The binder covers a largely hydrophobic surface of a Streptomyces thioesterase II family protein: the face and exposed edge of a β-sheet, with a tryptophan-bearing helix on one side and another helix on the other. Every structure here is predicted, and every change in binding is a computational model's estimate rather than a measurement.

Target sequence: MTRYLRRGGPRHDGRLRMFCFPYAGGGASAYAGWQRWLGTGIEVLPVQLPGREGRMTEPRFTDLPALVADLDRELGEELDHPHVLFGHSMGALIAFALAQHRRARGERLPLALLLGAHHGRGHV

Starting binder, a 77-residue minibinder: MSEEEERLTLKYIIESFKYLRGEPVDEELMEEIENKVGIAMVLMSPDTEEDREYQKERLTGKLPEDLVEQYLEMFDQ

Predicted complex (target, then binder):
């Protein structure tokens, strides 16, 4: 099992999967409680990045293409199921770059991206 | 993300998945949340140039322009 996902997931139960990427100041724990809130029709899969929380002892990636290549290598089998990528801020950039990477390689794409701008929507 | 922004985001996710399953969605609610939180559903399989233009028009002003441009570039020849 990849270190990008928590133990016990994903399940092979036919649900649509939603991979949730952390924003710059957070980790997979930002999505705690989302599975309960969203109910049983969506499988919520918070993504664990190197250098955060349970992966704190691993160096962080400083290069988005390198992170995306590693995500594709380690998550590729799980992304070969119907899925959605979620992220806001840094997480939106990761989700988008991963989709581009997979498209360039002819791999399965998410049905959709759910992308949030940084909370700085009020950039006046 | 504030607690209110998170709750709205979760509602938006529910509506987005209804859309993806072909179920009726509350379009007015989705648009309200998009404007308030700055979130958008970006479809990965626009079948026509018309779908691409619709997505460009819908996403403009809701997401940063660089993300909108990256979306459009994804489907360039």
């Amino acid at each position: 099992m990849t270190r990008y996902l928590r133990r016990g997931g994903p399940r092979h139960d036919g649900r649509l999967r939603m991979f949730c990427f952390p924003y710059a100041g957070g980790g997979a724990s930002a999505y705690a409680g989302w599975q309960r809130w969203l109910g049983t029709g969506i499988e919520v899969l918070p993504v664990q990045l190197p250098g955060r929380e349970g992966r704190m002892t691993e160096p962080r990636f400083t290069d988005l293409p390198a992170l995306v290549a590693d995500l594709d290598r380690e998550l590729g089998e799980e992304l070969d199921h119907p899925h959605v990528l979620f992220g806001h801020s840094m997480g939106a950039l990761i989700a988008f770059a991963l989709a581009q990477h997979r498209r360039a390689r002819g791999e399965r794409l998410p049905l959709a991206l759910l992308l949030g701008a940084h909370h700085g929507r009020g950039h006046v | 993300m504030s607690e209110e922004e998170e709750r709205l985001t979760l509602k938006y996710i529910i509506e987005s998945f209804k859309y993806l399953r072909g179920e009726p969605v509350d379009e007015e609610l989705m648009e309200e949340i998009e404007n308030k939180v700055g979130i958008a559903m970006v479809l990965m399989s626009p079948d026509t140039e018309e779908d691409r233009e619709y997505q460009k028009e819908r996403l403009t002003g809701k997401l940063p322009e660089d993300l909108v441009e990256q979306y459009l570039e994804m489907f360039d020849q």

The binder's helix 1 lies across the sheet and target W34, W37 and L38. Its strand pairs with the target's edge strand around L113 and L115, and its helix 4 meets target F96, Q100 and R103. Each mutant is built on the incumbent, the best design so far, and its changes are kept only if it is predicted to do better.

The first mutant carries E5Q and F17L in helix 1. Binder E5 has no lasting hold on the target, while F17 sits among target L16, M18, I42 and V84. Predicted association is on par with the incumbent's. Q5 stays clear, L17 reaches only target I42, and binder S16 loses target L114. The contacts do not explain why the thinner packing costs so little.

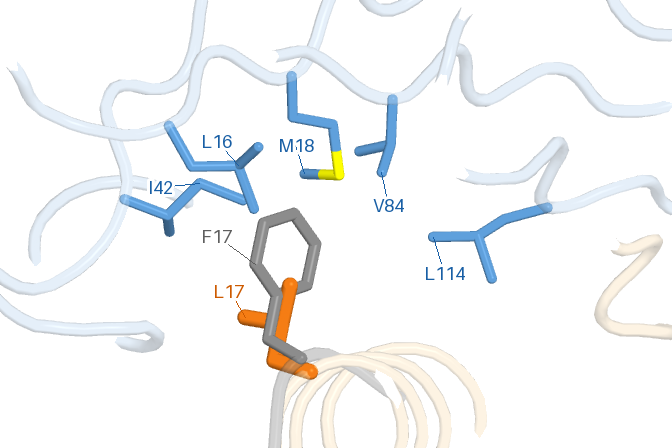
F17L with target L16, M18, I42, V84 and L114, the old side chain in gray, the new in orange and the target's residues in blue. Dashes in these pictures mark polar contacts in a single prediction; the text goes by what most predictions agree on, which may be fewer bonds.

M41S and K62Y change a strand residue that rests on target L114 and a loop residue that grazes target R121. The modelled binder becomes less sticky toward the target. Y62 meets target A117, but S41 only brushes L113 and L114, and binder V42 and M44 lose packing against target L115 and A112. A small polar serine probably leaves the hydrophobic strand poorly covered, though the tyrosine may contribute.

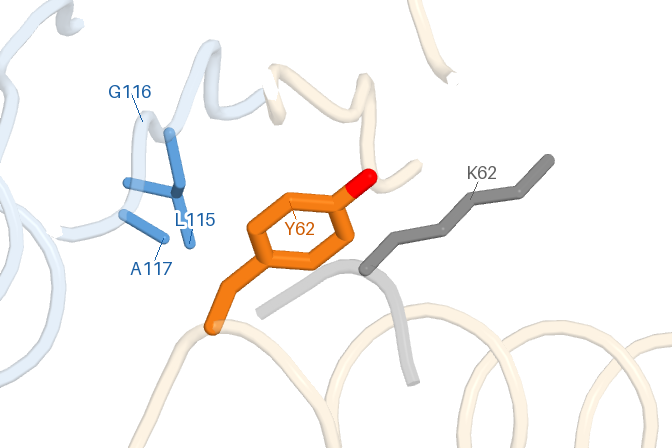
K62Y with target L115, G116 and A117, the old binder laid onto the new pose.

E6V and K62E alter the same loop lysine and a glutamate that lies against target W34 and hydrogen-bonds to it. Predicted binding matches the incumbent's. V6 still touches W34 without the hydrogen bond, and E62 meets target A117. Neither that bond nor a positive charge at 62 appears essential.

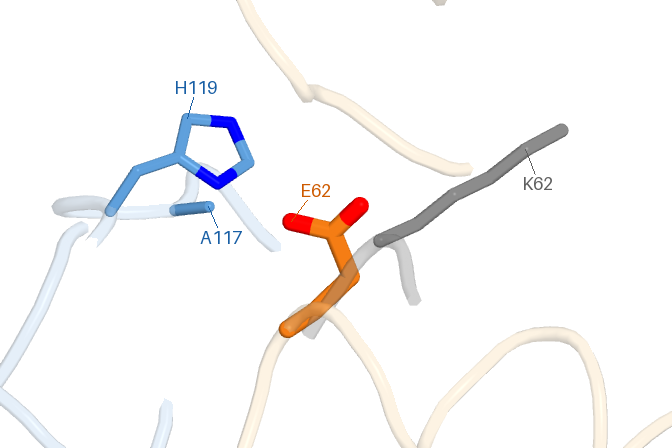
K62E with target A117 and H119, the old binder laid onto the new pose.

L10F and G61E come next. Binder L10 nestles among target W34, W37 and L38, and the backbone of G61 hydrogen-bonds to target R121. The computed interaction is essentially unaffected. F10 keeps the leucine's partners and E61 lets go of the target, while neighboring E6 and K11 slip off the tryptophans. The ring seems to fit, perhaps at its neighbors' expense.

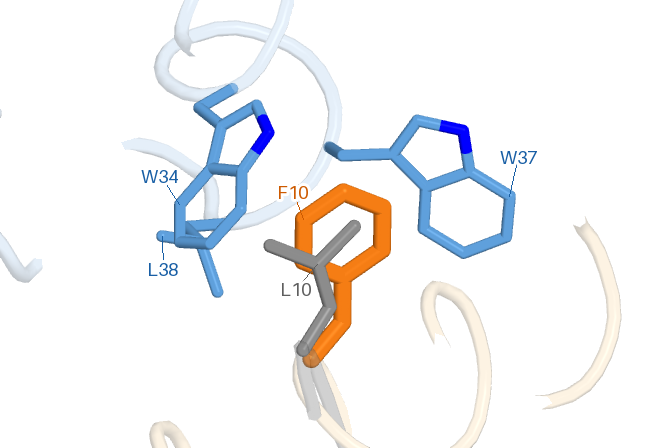
L10F with target W34, W37 and L38.

I13V and I14M change the middle of helix 1, where I13 touches target M18, W34, L38, F86 and L114, and I14 touches W37 and L38. Predicted binding moves in neither direction. V13 loses only W34, and M14 keeps the same partners. Both remain hydrophobic, which likely suits this greasy patch.

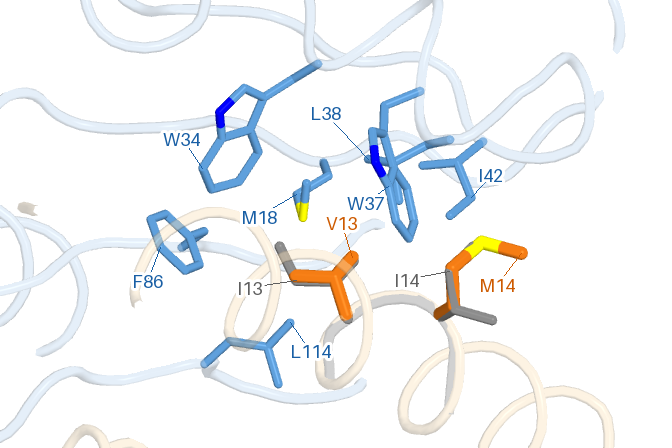
I13V and I14M with target M18, W34, W37, L38, I42, F86 and L114.

K11A and M74L act at opposite ends of the interface. Binder K11 leans on target W37, and M74 lies against target F96, Q100 and R103, its backbone hydrogen-bonded to R103. Modelled association is level with the incumbent's. A11 hardly reaches W37, and L74 keeps the packing without the hydrogen bond, suggesting that both the lysine and the bond are dispensable.

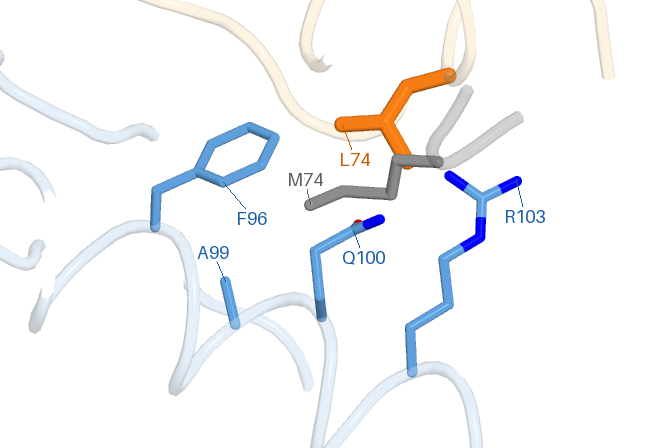
M74L with target F96, A99, Q100 and R103.

K62M and Y71W replace the lysine near target R121 and a helix 4 tyrosine resting on target F96. The binder is predicted to be no more or less sticky. W71 stays on F96 and M62 reaches target L115 and A117, but binder V42 loses L115 and M44 loses its packing and backbone bond with target L111. Gains and losses may cancel.

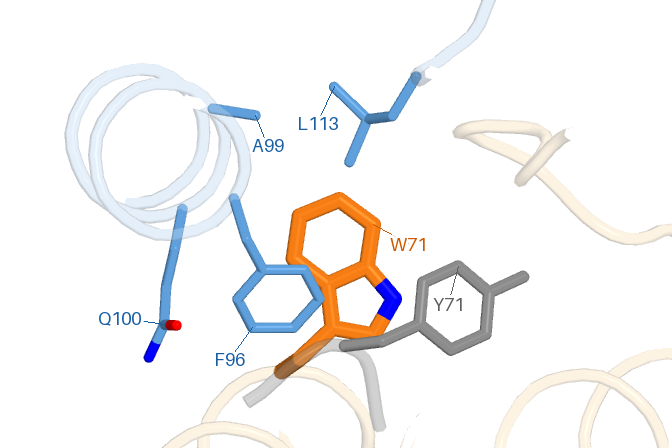
Y71W with target F96, A99, Q100 and L113, the old binder laid onto the new pose.

Another mutant combines I13V, at the isoleucine between target W34 and the sheet, with M74L, at the methionine spanning target F96, Q100 and R103. Expected binding is on par with the incumbent's. V13 keeps target M18, L38 and F86, L74 keeps only F96, and binder M44 loses target L111 and A112. Binder T9 gains W34, but the contacts hardly account for such tolerance.

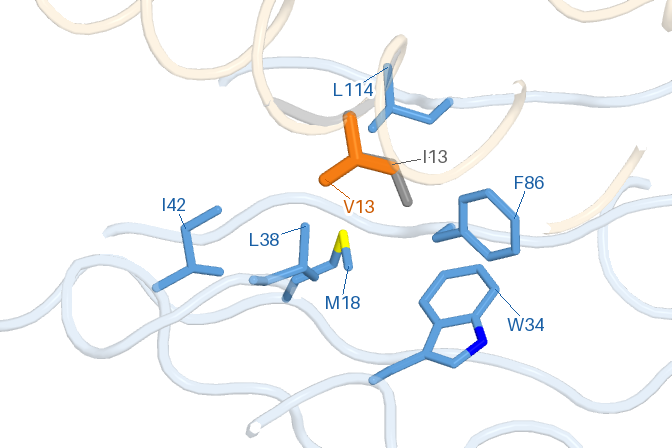
I13V with target M18, W34, L38, I42, F86 and L114.

K11L and L20R change the lysine on target W37 and the leucine covering target L111 and A112. The predicted interaction suffers. L11 holds W37, but R20 keeps only L111, and binder M44 loses its packing and backbone bond there. A charged group on this nonpolar patch is the likelier cause, although it is not tested alone.

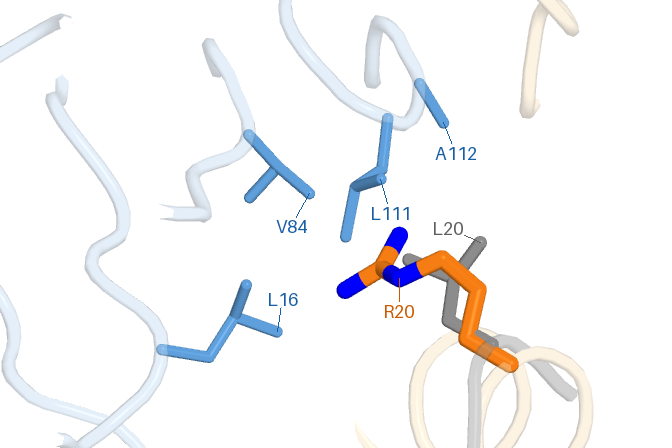
L20R with target L16, V84, L111 and A112.

S16Y and L43Y put tyrosines in place of a serine against target L114 and a strand leucine that skims target L111 and A112. Computed binding goes down. Y16 reaches target V84 and A112, and Y43 only grazes L111. Binder I13 loses L114, and L20 loses L111 and A112, so the added bulk may prop helix 1 off the sheet.

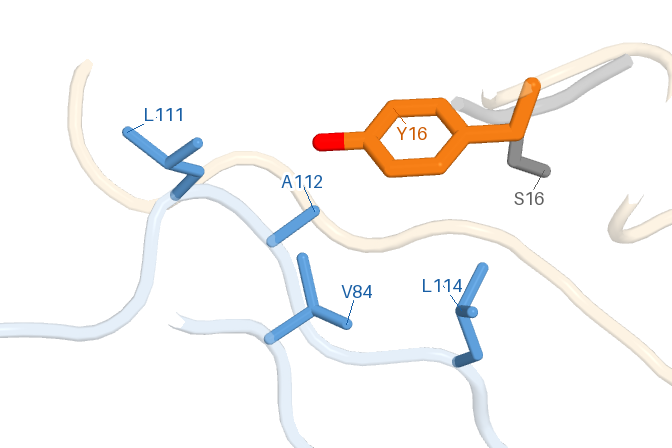
S16Y with target V84, L111, A112 and L114.

S45T and L67F change a loop serine with no consistent contact and a helix 4 leucine that just reaches target L93 and F96. Predicted association is favored over the incumbent's, and this mutant takes its place. F67 settles against target F96 and L115, while T45 lightly touches P110 and L111. The ring plausibly fills space between the target's helix and edge strand, though the threonine may share the credit.

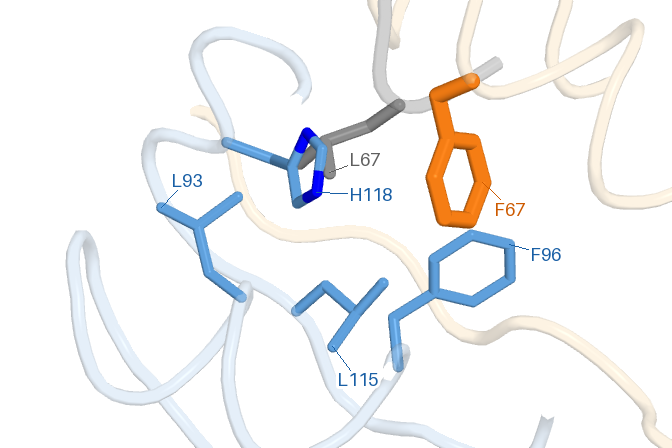
L67F with target L93, F96, L115 and H118.

On this background, Y12N and L20I alter a tyrosine that brushes target L114 and the leucine over target L111 and A112. The binder is modelled as less sticky. N12 is out of contact, while I20 keeps both partners and binder R21 gains target L16. The contacts give no clear reason, but isoleucine and asparagine both favor helices less than the residues they replace.

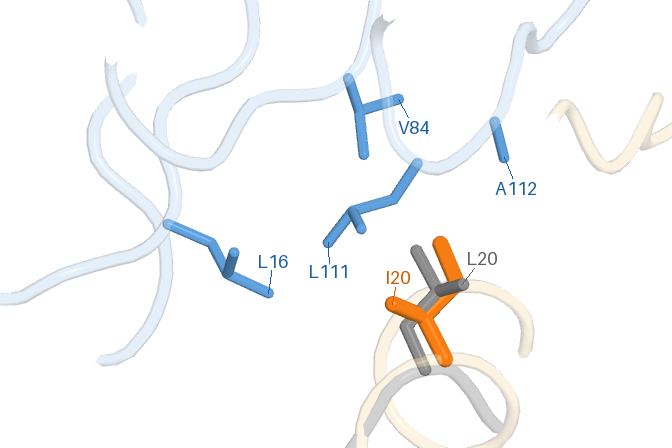
L20I with target L16, V84, L111 and A112.

G38R and Q70I change a loop glycine, whose backbone pairs with target A117, and a glutamine against target F96. Predicted binding is worse than the incumbent's. R38 keeps the backbone bond, and I70 touches both F96 and Q100, so lost contacts are not the explanation. The loop may need glycine's flexibility, or helix 4 may take poorly to the branched isoleucine.

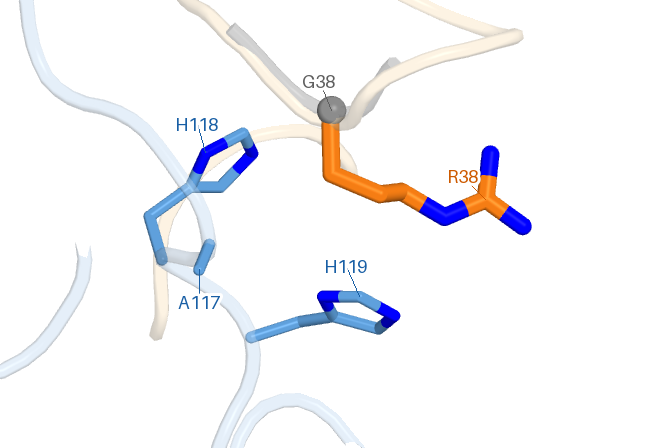
G38R with target A117, H118 and H119.

F17I and A40L replace the ring among target L16, M18, I42 and V84 and an alanine whose backbone bonds to target L115. The modelled interaction is about unchanged. I17 keeps L16 and I42, L40 keeps the bond, and binder R21 gains a hydrogen bond to the backbone of target G41. Position 17 again seems to accept a smaller hydrophobe, and the backbone bond at 40 survives a larger side chain.

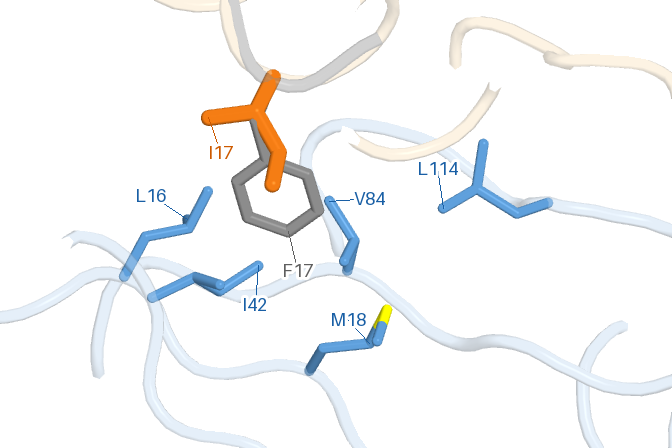
F17I with target L16, M18, I42, V84 and L114.

Y12L and R21N change residues that only skim target L114 and G41, respectively. Predicted binding neither rises nor falls. L12 stays off the target and N21 grazes target L16, while binder I39 gains target F86, L114 and L115 and I13 loses L114. Both changed positions look peripheral, and the tyrosine's light touch seems expendable.

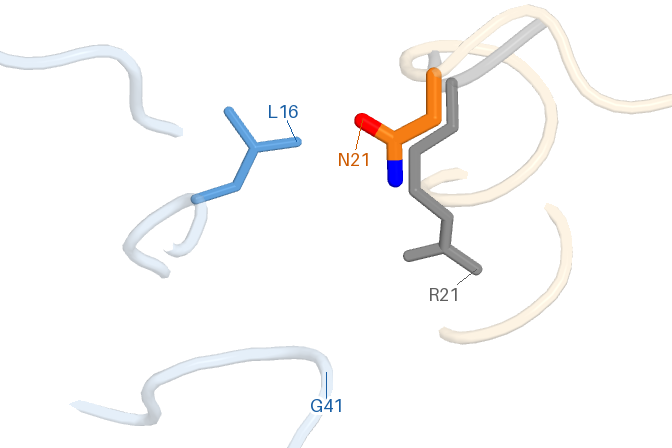
R21N with target L16 and G41.

V68I and E73K alter helix 4 residues that make no regular contact with the target. Computed association is favored over the incumbent's, and this mutant becomes the incumbent. I68 and K73 do not touch the target either, but binder M74 gains target A99 and F75 gains target L109. The effect is probably indirect, through better seating of helix 4, and cannot be assigned to either change.

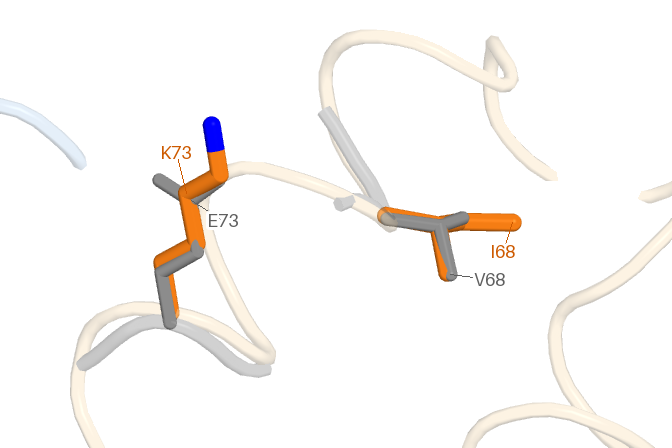
V68I and E73K, with no target residue close enough to be drawn.

I13A and F67I change the isoleucine among target M18, W34, L38, F86 and L114 and the phenylalanine bridging target F96 and L115. The binder is predicted to be far less sticky. A13 only grazes L38 and L114, I67 loses L115, and binder M74 and F75 give up target A99 and L109. Shrinking both side chains likely opens gaps under both helices, with the share of each unknown.

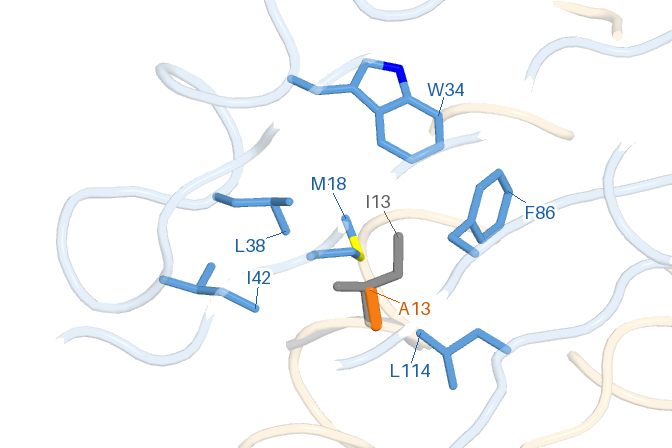
I13A with target M18, W34, L38, I42, F86 and L114.

The best design overall carries S45T, L67F, V68I and E73K. It is predicted to bind far better than the starting binder, with a confidently modelled interface.

Final binder: MSEEEERLTLKYIIESFKYLRGEPVDEELMEEIENKVGIAMVLMTPDTEEDREYQKERLTGKLPEDFIEQYLKMFDQ

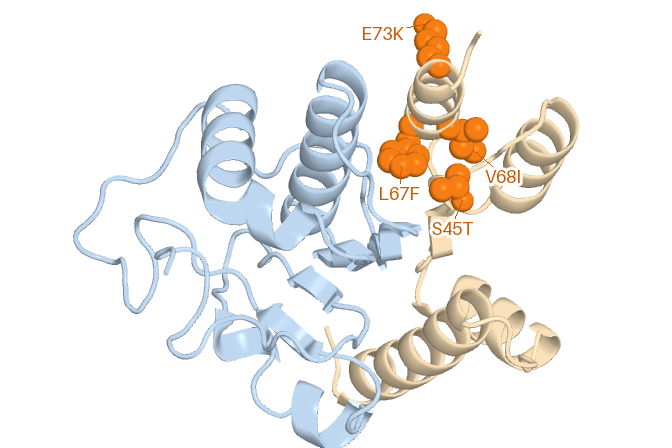
The whole final complex, with the target in pale blue, the binder in pale orange and the side chains that differ from the start as orange spheres.

The predictions favor a binder that pairs with the target's edge strand and covers both sides with snug hydrophobic side chains. Binder positions 38, 40, 42 and 44 supply backbone bonds to target A117, L115, L113 and L111, with M41 covering L114. In helix 1, positions 10, 13, 14 and 17 carry the packing around target W34, W37, L38, M18 and F86. They tolerate moderate hydrophobic swaps, with 13 best kept at least as large as valine. In helix 4, the favored arrangement is phenylalanine at 67 between target F96 and L115, an aromatic at 71 and methionine or leucine at 74, supported by I68 and K73.

Because changes come in pairs, the cautions are tentative. The predictions favor keeping position 16 small, 20 as leucine and 38 as glycine. They weigh against serine at 41, charge over target L111 and A112, and above all shrinking 13 and 67 together.